# A minibinder against an alphaproteobacterial aldolase

The target is a protein from Alphaproteobacteria annotated as an aldolase, possibly just one domain of it. The site spans two helical stretches, one carrying Phe23 and Val27, the other Val54 and Phe58, plus a loop containing Glu60.

Target sequence: MANMQDREKAFESKFALDEELKFKAEVRRNKLVGLWAAGLLGKADADAYAKEVVAADFEEAGHEDVVRKLRADFDAAGISQSDDDIRLKMLELLSEAVTQIQNG

Starting binder, 84 residues: SREELERELREKKELYERLQENHPFFVFQFRIADNKIKNTSDGDEREENEFLRDVFGGLIPSVLKSIPETAAEIAELERQLAAM

Modelled complex:
């Protein structure tokens, strides 16, 4: 209990002290998600698709705009990926995004 | 029904507030990216900021179109509620 609360406080303190890092990590994550999805979708221009995915996070529709976009695109292409599959991948790529920002 | 119109009005007002917050934020992010493209000697930094400039550059005209459209929808819903 104390260890879990300590870890949560440390994580929240990191984001509260560096909102620019949080923004950069989320944008980088969405770019990585877009590149991953572009590979599955067979997109000829993976960078263009990644721009669409990053832009989707700022869309007007509300919560989970990126998940919604990817599900629509995967469904249209006949690719089997659930909402939970996509959410798990986004968590994996958030960790990668943070690593890239810290080393870059 | 009145309840349906009131819900739709509330949702449109929330959208309108988000659009108004997003517009200056997108302009700010676009300007930062554009300035870094001009001032960096690092090819990776330049490519990253070209990516960001393209993203926010596409979002700006979209939000500018949506603001007056959403304001008009709000005004129409208010007129419909006043007439009930």

All structures and effects on binding here are computed estimates, not measurements. Each round mutates the binder, starting from the best design so far.

## The hydrophobic face and its surroundings

Round 1 combines Phe25Lys, Phe26Met, Phe51Trp and Leu59Ala. Phe25 rests on target Phe23, Phe26 on target Phe58, Phe51 on target Lys31, Ala50, Lys51 and Val54, and Leu59 on target Ala55 and Phe58. The mutations severely compromise predicted affinity. No reliable pose emerges, perhaps because so much hydrophobic packing changes at once.

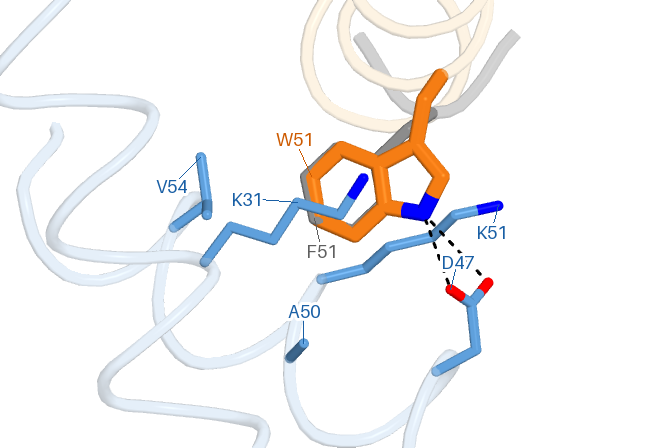
Phe51Trp (old side chain gray, new orange) beside target Lys31, Lys51 and Val54 (blue). Each close-up shows one of several predicted models, with close polar atoms joined by dashes; the text goes by what most predictions agree on, which may be fewer bonds.

Round 2 makes Leu15His, Leu19Lys, Phe51Tyr and Phe56Thr. Leu15 lies against target Glu60, Leu19 has no steady partner, Phe51 sits as before, and Phe56 touches target Phe58. The target is predicted to be bound less well. His15 and Lys19 make polar contacts with target Glu60, but Tyr51 loses target Ala50 and Val54, and Thr56 trades target Phe58 for Phe23. The lost packing probably outweighs the polar gains.

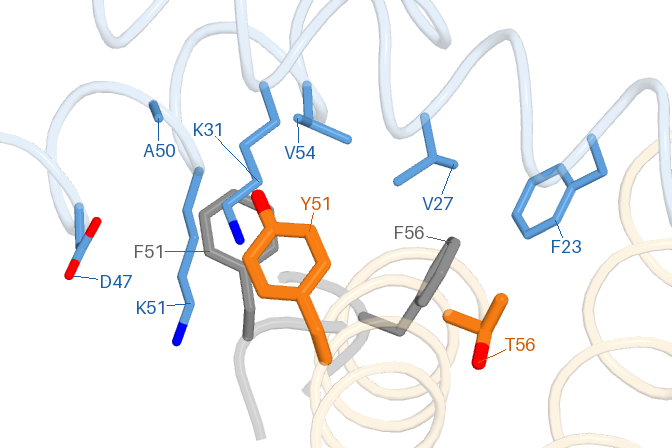
Phe51Tyr and Phe56Thr with target Phe23, Val27, Lys31 and Lys51.

Round 3 introduces Glu14Ala, Phe28Arg and Ile32Leu, all at positions without steady target contacts. The set is computed to be neutral for binding and is not kept. The new residues make no lasting contact either.

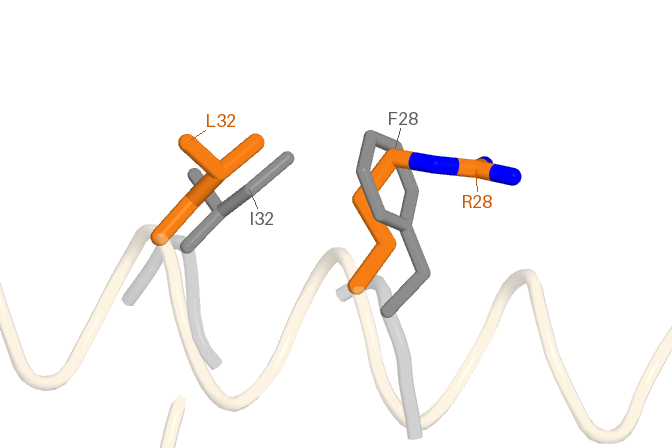
Phe28Arg and Ile32Leu, with no target residue near enough to draw.

Round 4 brings Gln20Lys, Phe26Leu, Phe30Leu and Ala75Glu. Only Phe26 touches the target, at Phe58. The variant's modelled binding underperforms the best design so far. Leu26 still reaches that ring, and binder Lys36 no longer crowds the like-charged target Lys24, so the contacts do not explain the loss.

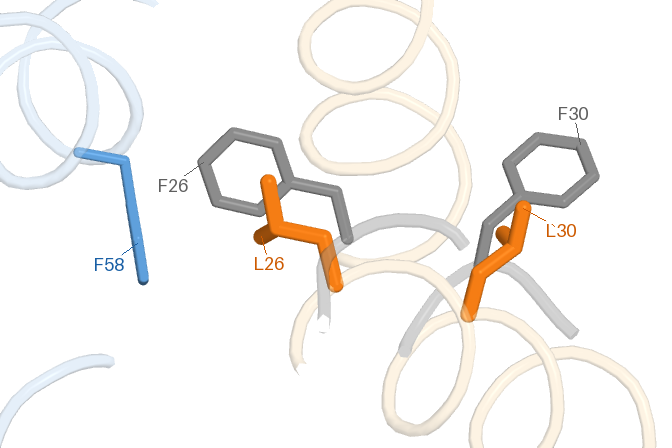
Phe26Leu and Phe30Leu with target Phe58.

Round 5 pairs Leu19Ile, away from any steady contact, with Asp54Trp, where the aspartate packs against target Lys51 and forms a salt bridge with it. In silico, this looks like a major downgrade. The binder finds no dependable pose. Replacing a charge partner with a bulky indole is the likelier cause.

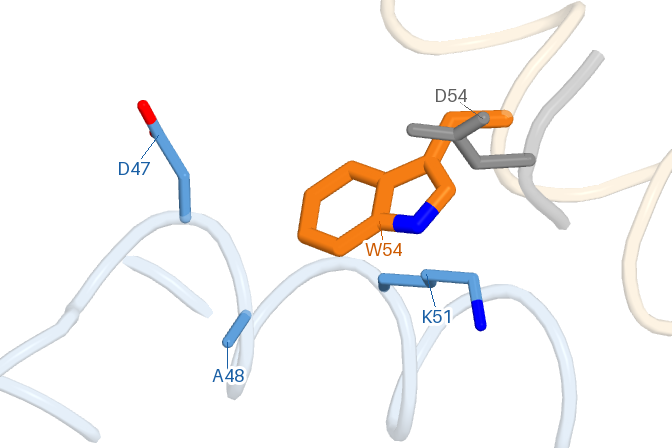
Asp54Trp near target Asp47, Ala48 and Lys51.

Round 6 tries Phe26Asp, Glu48Asp and Val55Ala. Phe26 covers target Phe58, Glu48 pairs with target Arg28, and Val55 nestles against target Lys51, Val54 and Ala55. The result is a large loss of predicted affinity. The pose becomes uncertain, plausibly because a charge enters the hydrophobic face while two other contacting side chains shorten.

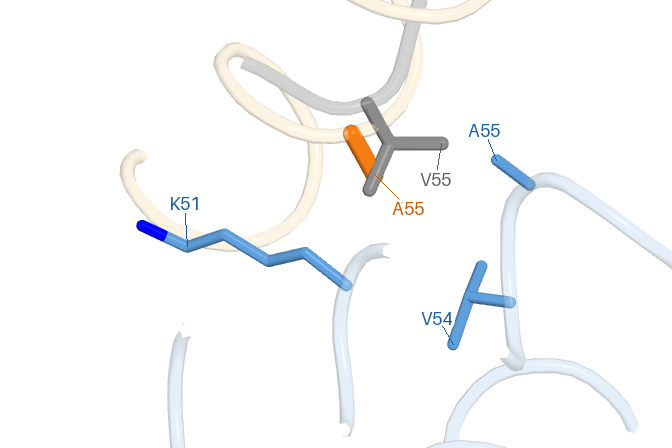
Val55Ala with target Lys51, Val54 and Ala55.

Round 7 makes Phe25Met, at the contact with target Phe23, and Ile32Leu, which has no steady partner. The pair boosts predicted affinity and is carried forward. Met25 touches both target Phe23 and Phe58, while Leu32 stays unengaged. A flexible methionine may fit between the rings better, though it is not tested alone.

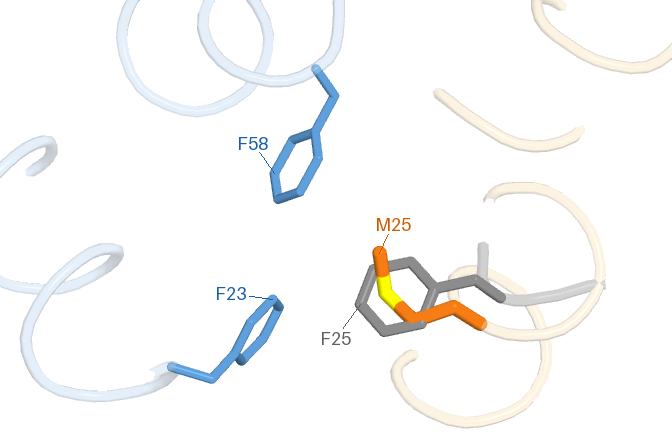
Phe25Met with target Phe23 and Phe58.

## The charged rim and the loop

Round 8 combines Glu14Ala, Phe28Arg, Glu48Phe and Ser62Lys. Only Glu48 has steady partners, now bridging target Arg28 and Lys31. The target is expected to be bound better, and all four are kept. Binder Arg28 pairs with target Glu20, Lys62 pairs with target Glu59, and Phe48 lies on target Val27 and Arg28. Binder Asp44 also picks up target Arg28. Matching the acidic rim probably helps, although Phe28Arg made no such bridge in round 3.

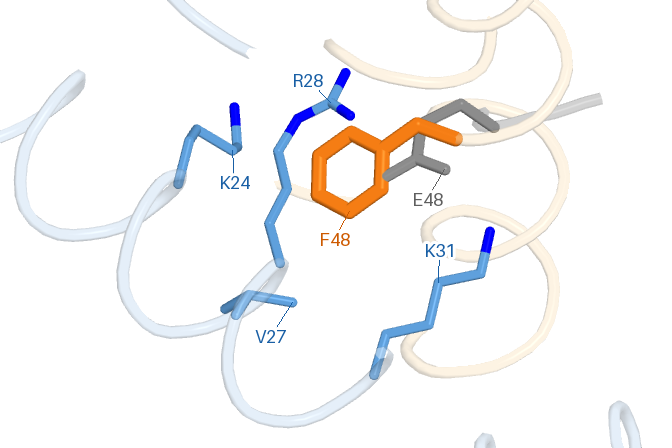
Glu48Phe with target Lys24, Val27, Arg28 and Lys31.

Round 9 tests Arg18Met and Ile37Val. Arg18 hydrogen-bonds to the backbone of target Glu60 and touches Ala61, while Ile37 has no steady contact. The pair is predicted to be neutral and is set aside. Met18 leans on both loop residues, so packing may compensate for the hydrogen bond.

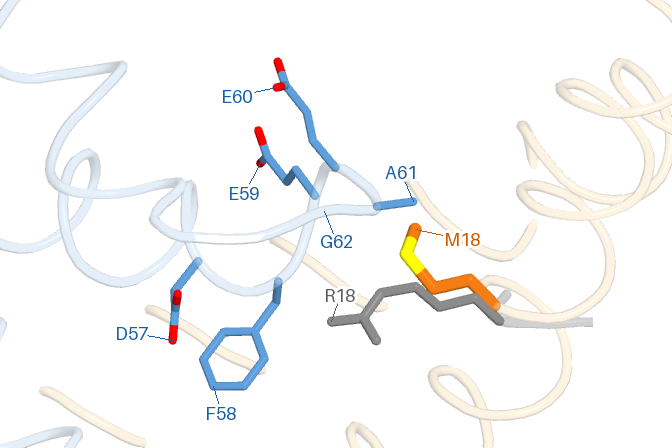
Arg18Met beside the target loop at Glu60 and Ala61.

## Along the two target helices

Round 10 makes Leu32Val, Phe51Val, Leu52Phe and Leu59Ala. Leu32 grazes target Glu20, Phe51 holds its patch around target Val54, Leu52 meets target Lys24 and Val27, and Leu59 meets target Ala55, Phe58 and Glu59. Modelled binding falls far below the best design so far. There is no trustworthy pose. Shrinking residues 51 and 59 probably leaves gaps, and Phe52 may crowd its neighbors.

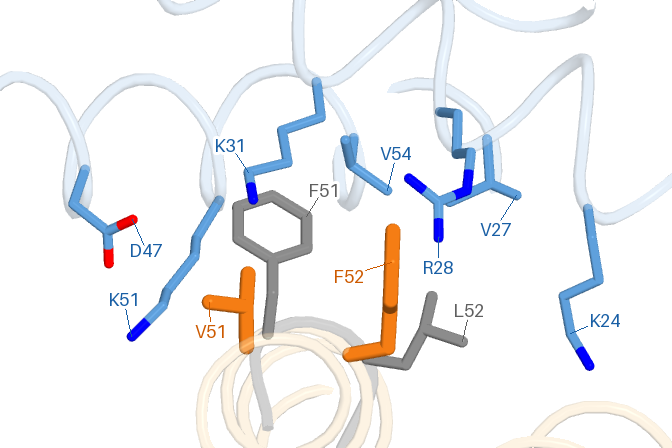
Phe51Val and Leu52Phe, overlaid on the earlier pose, with target Val27, Lys31 and Val54.

Round 11 pairs Gln29Arg with Leu59Ala. Gln29 hydrogen-bonds to target Glu20 and Lys24 and rests on Phe23, while Leu59 covers target Ala55, Phe58 and Glu59. The calculation suggests a downgrade. The pose shifts, and Arg29 forms a salt bridge with target Glu20 as binder Arg28 loses its own. Ala59 makes no steady contact, so one bridge seems merely exchanged for another while packing is lost.

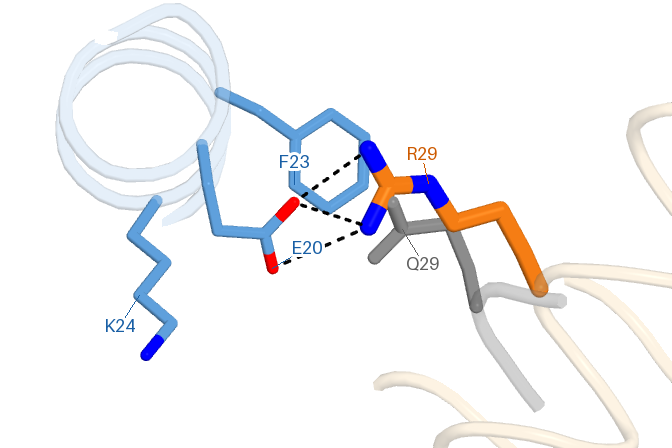
Gln29Arg with target Glu20, Phe23 and Lys24.

Round 12 introduces Asn22Phe, Arg28Asn, Glu45Gln and Phe48Tyr. Asn22 hydrogen-bonds to the backbone of target Phe58, binder Arg28 pairs with target Glu20, Glu45 pairs with target Arg28, and Phe48 touches target Val27 and Arg28. Predicted affinity drops. Phe22 contacts target Phe58 and Tyr48 contacts target Arg28 and Lys31, but Asn28 and Gln45 lose their salt bridges, as does binder Asp44. Weaker charge pairing is a reasonable explanation.

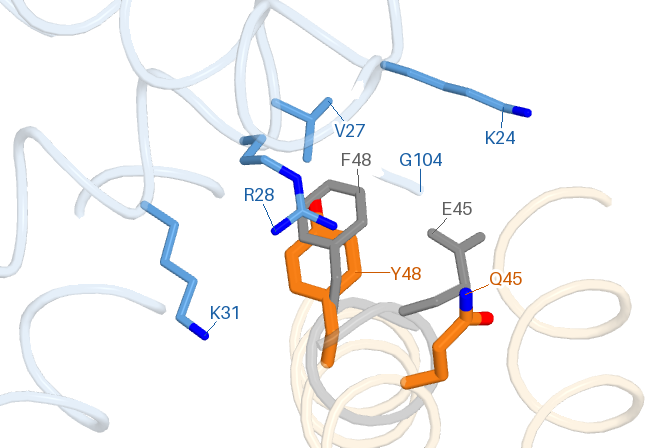
Phe48Tyr and Glu45Gln near target Val27, Arg28 and Lys31.

Round 13 brings Ala14Ile, Met25Ile, Leu52Lys and Leu59Pro. Ala14 has no steady partner, Met25 and Leu59 both touch target Phe58, and Leu52 touches target Lys24 and Val27. The mutations badly compromise predicted affinity. No convincing pose remains. Proline may disrupt the binder's second helix, and Lys52 would face a positive target lysine.

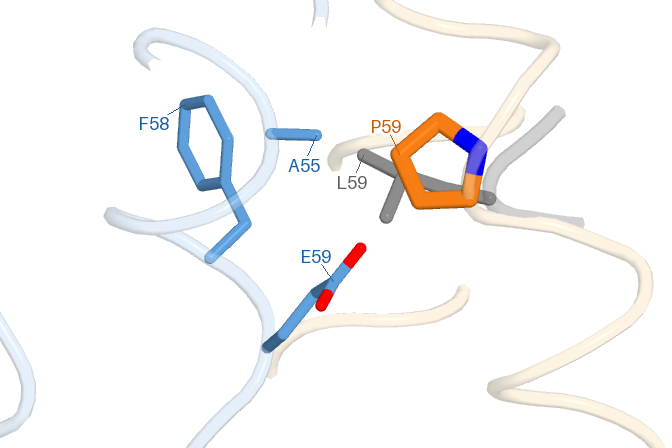
Leu59Pro, overlaid on the earlier pose, with target Ala55, Phe58 and Glu59.

## Around target Phe58 and the neighboring loop

Round 14 makes Arg18Met, at the contact with target Glu60 and Ala61, alongside Val27Ile, which lacks a steady partner. The target is predicted to be bound about equally well, and neither is kept. Met18 again lies on the loop, suggesting that the arginine's hydrogen bond is dispensable.

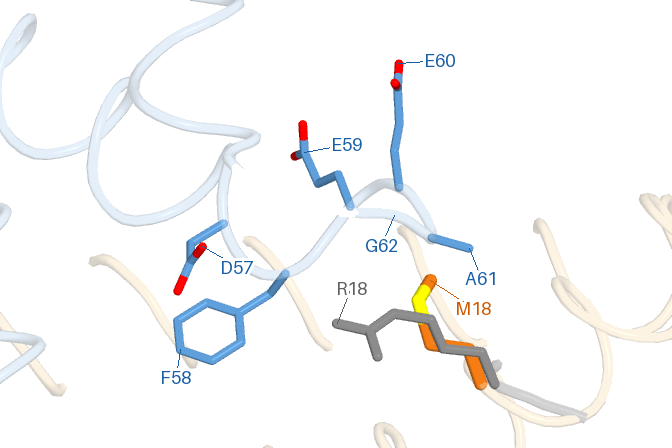
Arg18Met with target loop residues Glu59 to Gly62.

Round 15 tries Gln29Val and Leu59Ile. Gln29 links target Glu20, Phe23 and Lys24, and Leu59 spans target Ala55, Phe58 and Glu59. The pair is unfavorable for computed binding. Val29 keeps only target Phe23, and Ile59 loses target Glu59. The missing hydrogen bonds, the altered branching, or both could be responsible.

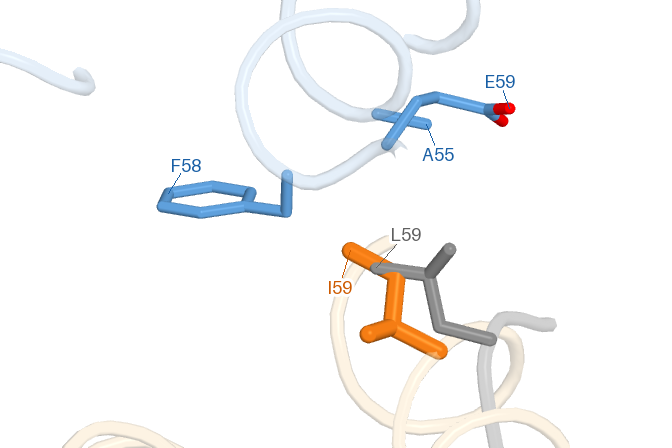
Leu59Ile with target Ala55, Phe58 and Glu59.

Round 16 combines Phe51Val, Leu59Thr and Lys62Asn. Phe51 covers the patch around target Val54, Leu59 sits against target Phe58, and Lys62 pairs with target Glu59. Modelled binding greatly underperforms the best design so far. The binder has no well-defined pose, plausibly because two hydrophobic contacts shrink and a salt bridge goes with them.

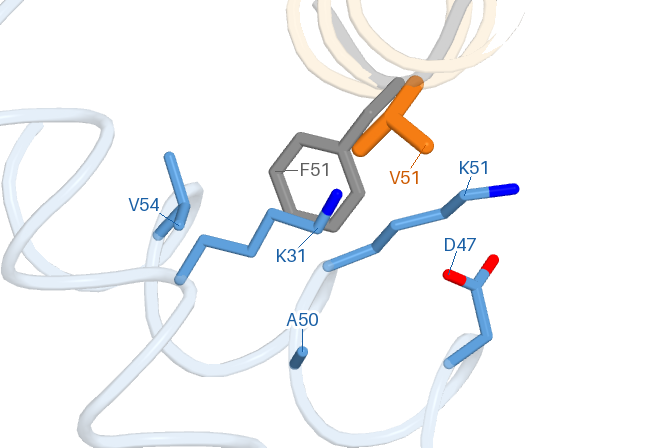
Phe51Val, overlaid on the earlier pose, with target Lys31, Ala50, Lys51 and Val54.

## The basic patch and target Val54

Round 17 makes Leu19Gln, Phe26Met and Phe48Glu. Leu19 has no steady contact, Phe26 touches target Phe58, and Phe48 touches target Val27 and Arg28. In silico, this looks like an upgrade, and all three are carried forward. Met26 keeps its partner, Gln19 stays free, and the restored Glu48 bridges target Arg28 and Lys31. Those bridges may help, but swaps in both directions at 48 have accompanied gains, so no single mutation earns the credit.

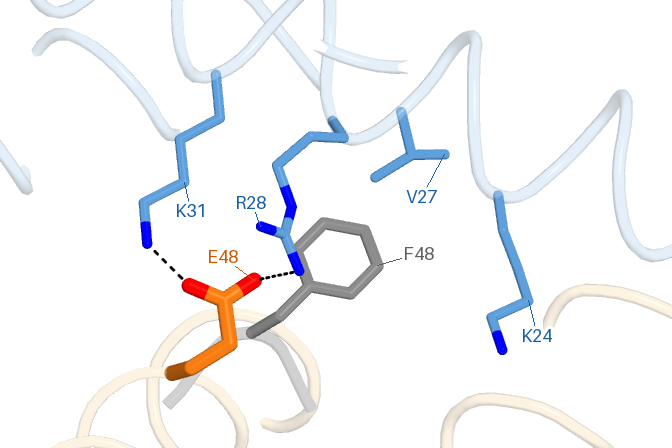
Phe48Glu with target Val27, Arg28 and Lys31.

Round 18 pairs Leu32Tyr with Phe51Ala. Leu32 only brushes target Glu20, whereas Phe51 contacts target Lys31, Asp47, Ala50, Lys51 and Val54. The result is a steep loss of predicted affinity. Tyr32 remains marginal, and Ala51 scarcely reaches target Lys51, which points to the missing ring as the likely cause.

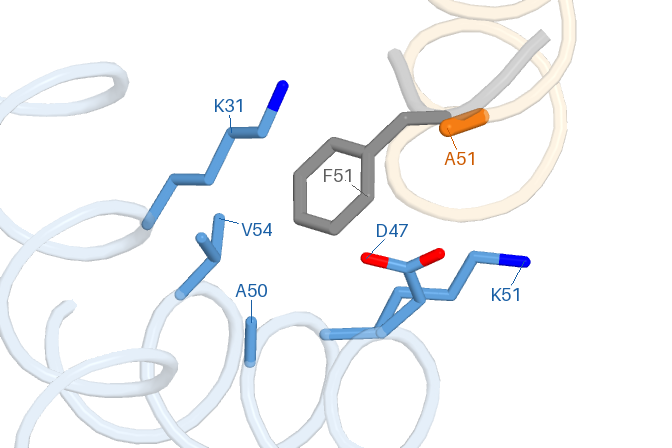
Phe51Ala with target Lys31, Asp47, Ala50, Lys51 and Val54.

## The resulting interface

The best design overall comes from round 17, with a confidently modelled interface and far better predicted binding than the start. It carries Glu14Ala, Leu19Gln, Phe25Met, Phe26Met, Phe28Arg, Ile32Leu and Ser62Lys.

Final sequence: SREELERELREKKALYERQQENHPMMVRQFRLADNKIKNTSDGDEREENEFLRDVFGGLIPKVLKSIPETAAEIAELERQLAAM

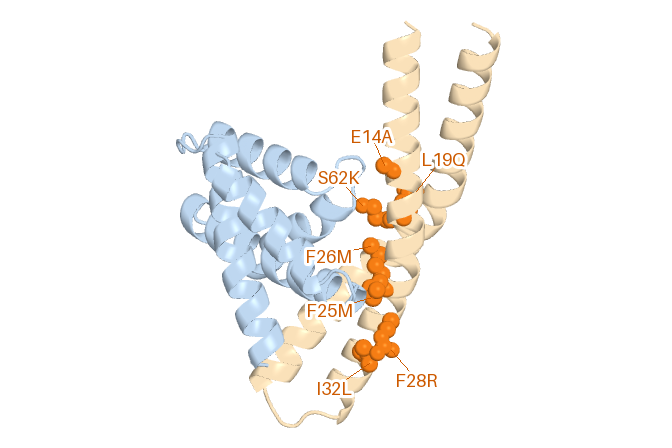
The final complex, target pale blue and binder pale orange, with side chains that differ from the start as orange spheres.

## What this target wants

The predictions favor a hydrophobic center. Binder Phe51 and Val55 cover the patch around target Val54, while Met25, Met26, Phe56 and Leu59 cover target Phe23 and Phe58. Every variant replacing Phe51 or Leu59 fares worse, although always with other mutations present.

Around that center, they favor complementary charges: binder Arg28 against target Glu20, Lys62 against target Glu59, Asp54 against target Lys51, and Glu48 against target Arg28 and Lys31, though phenylalanine is also accommodated at 48. Binder Gln29 adds a hydrogen bond to target Glu20, and position 18 accepts arginine or methionine.

The predictions argue against shrinking the central side chains, placing charges among them, putting proline in the contacting helix, or giving up the rim's salt bridges and Gln29's hydrogen bonding.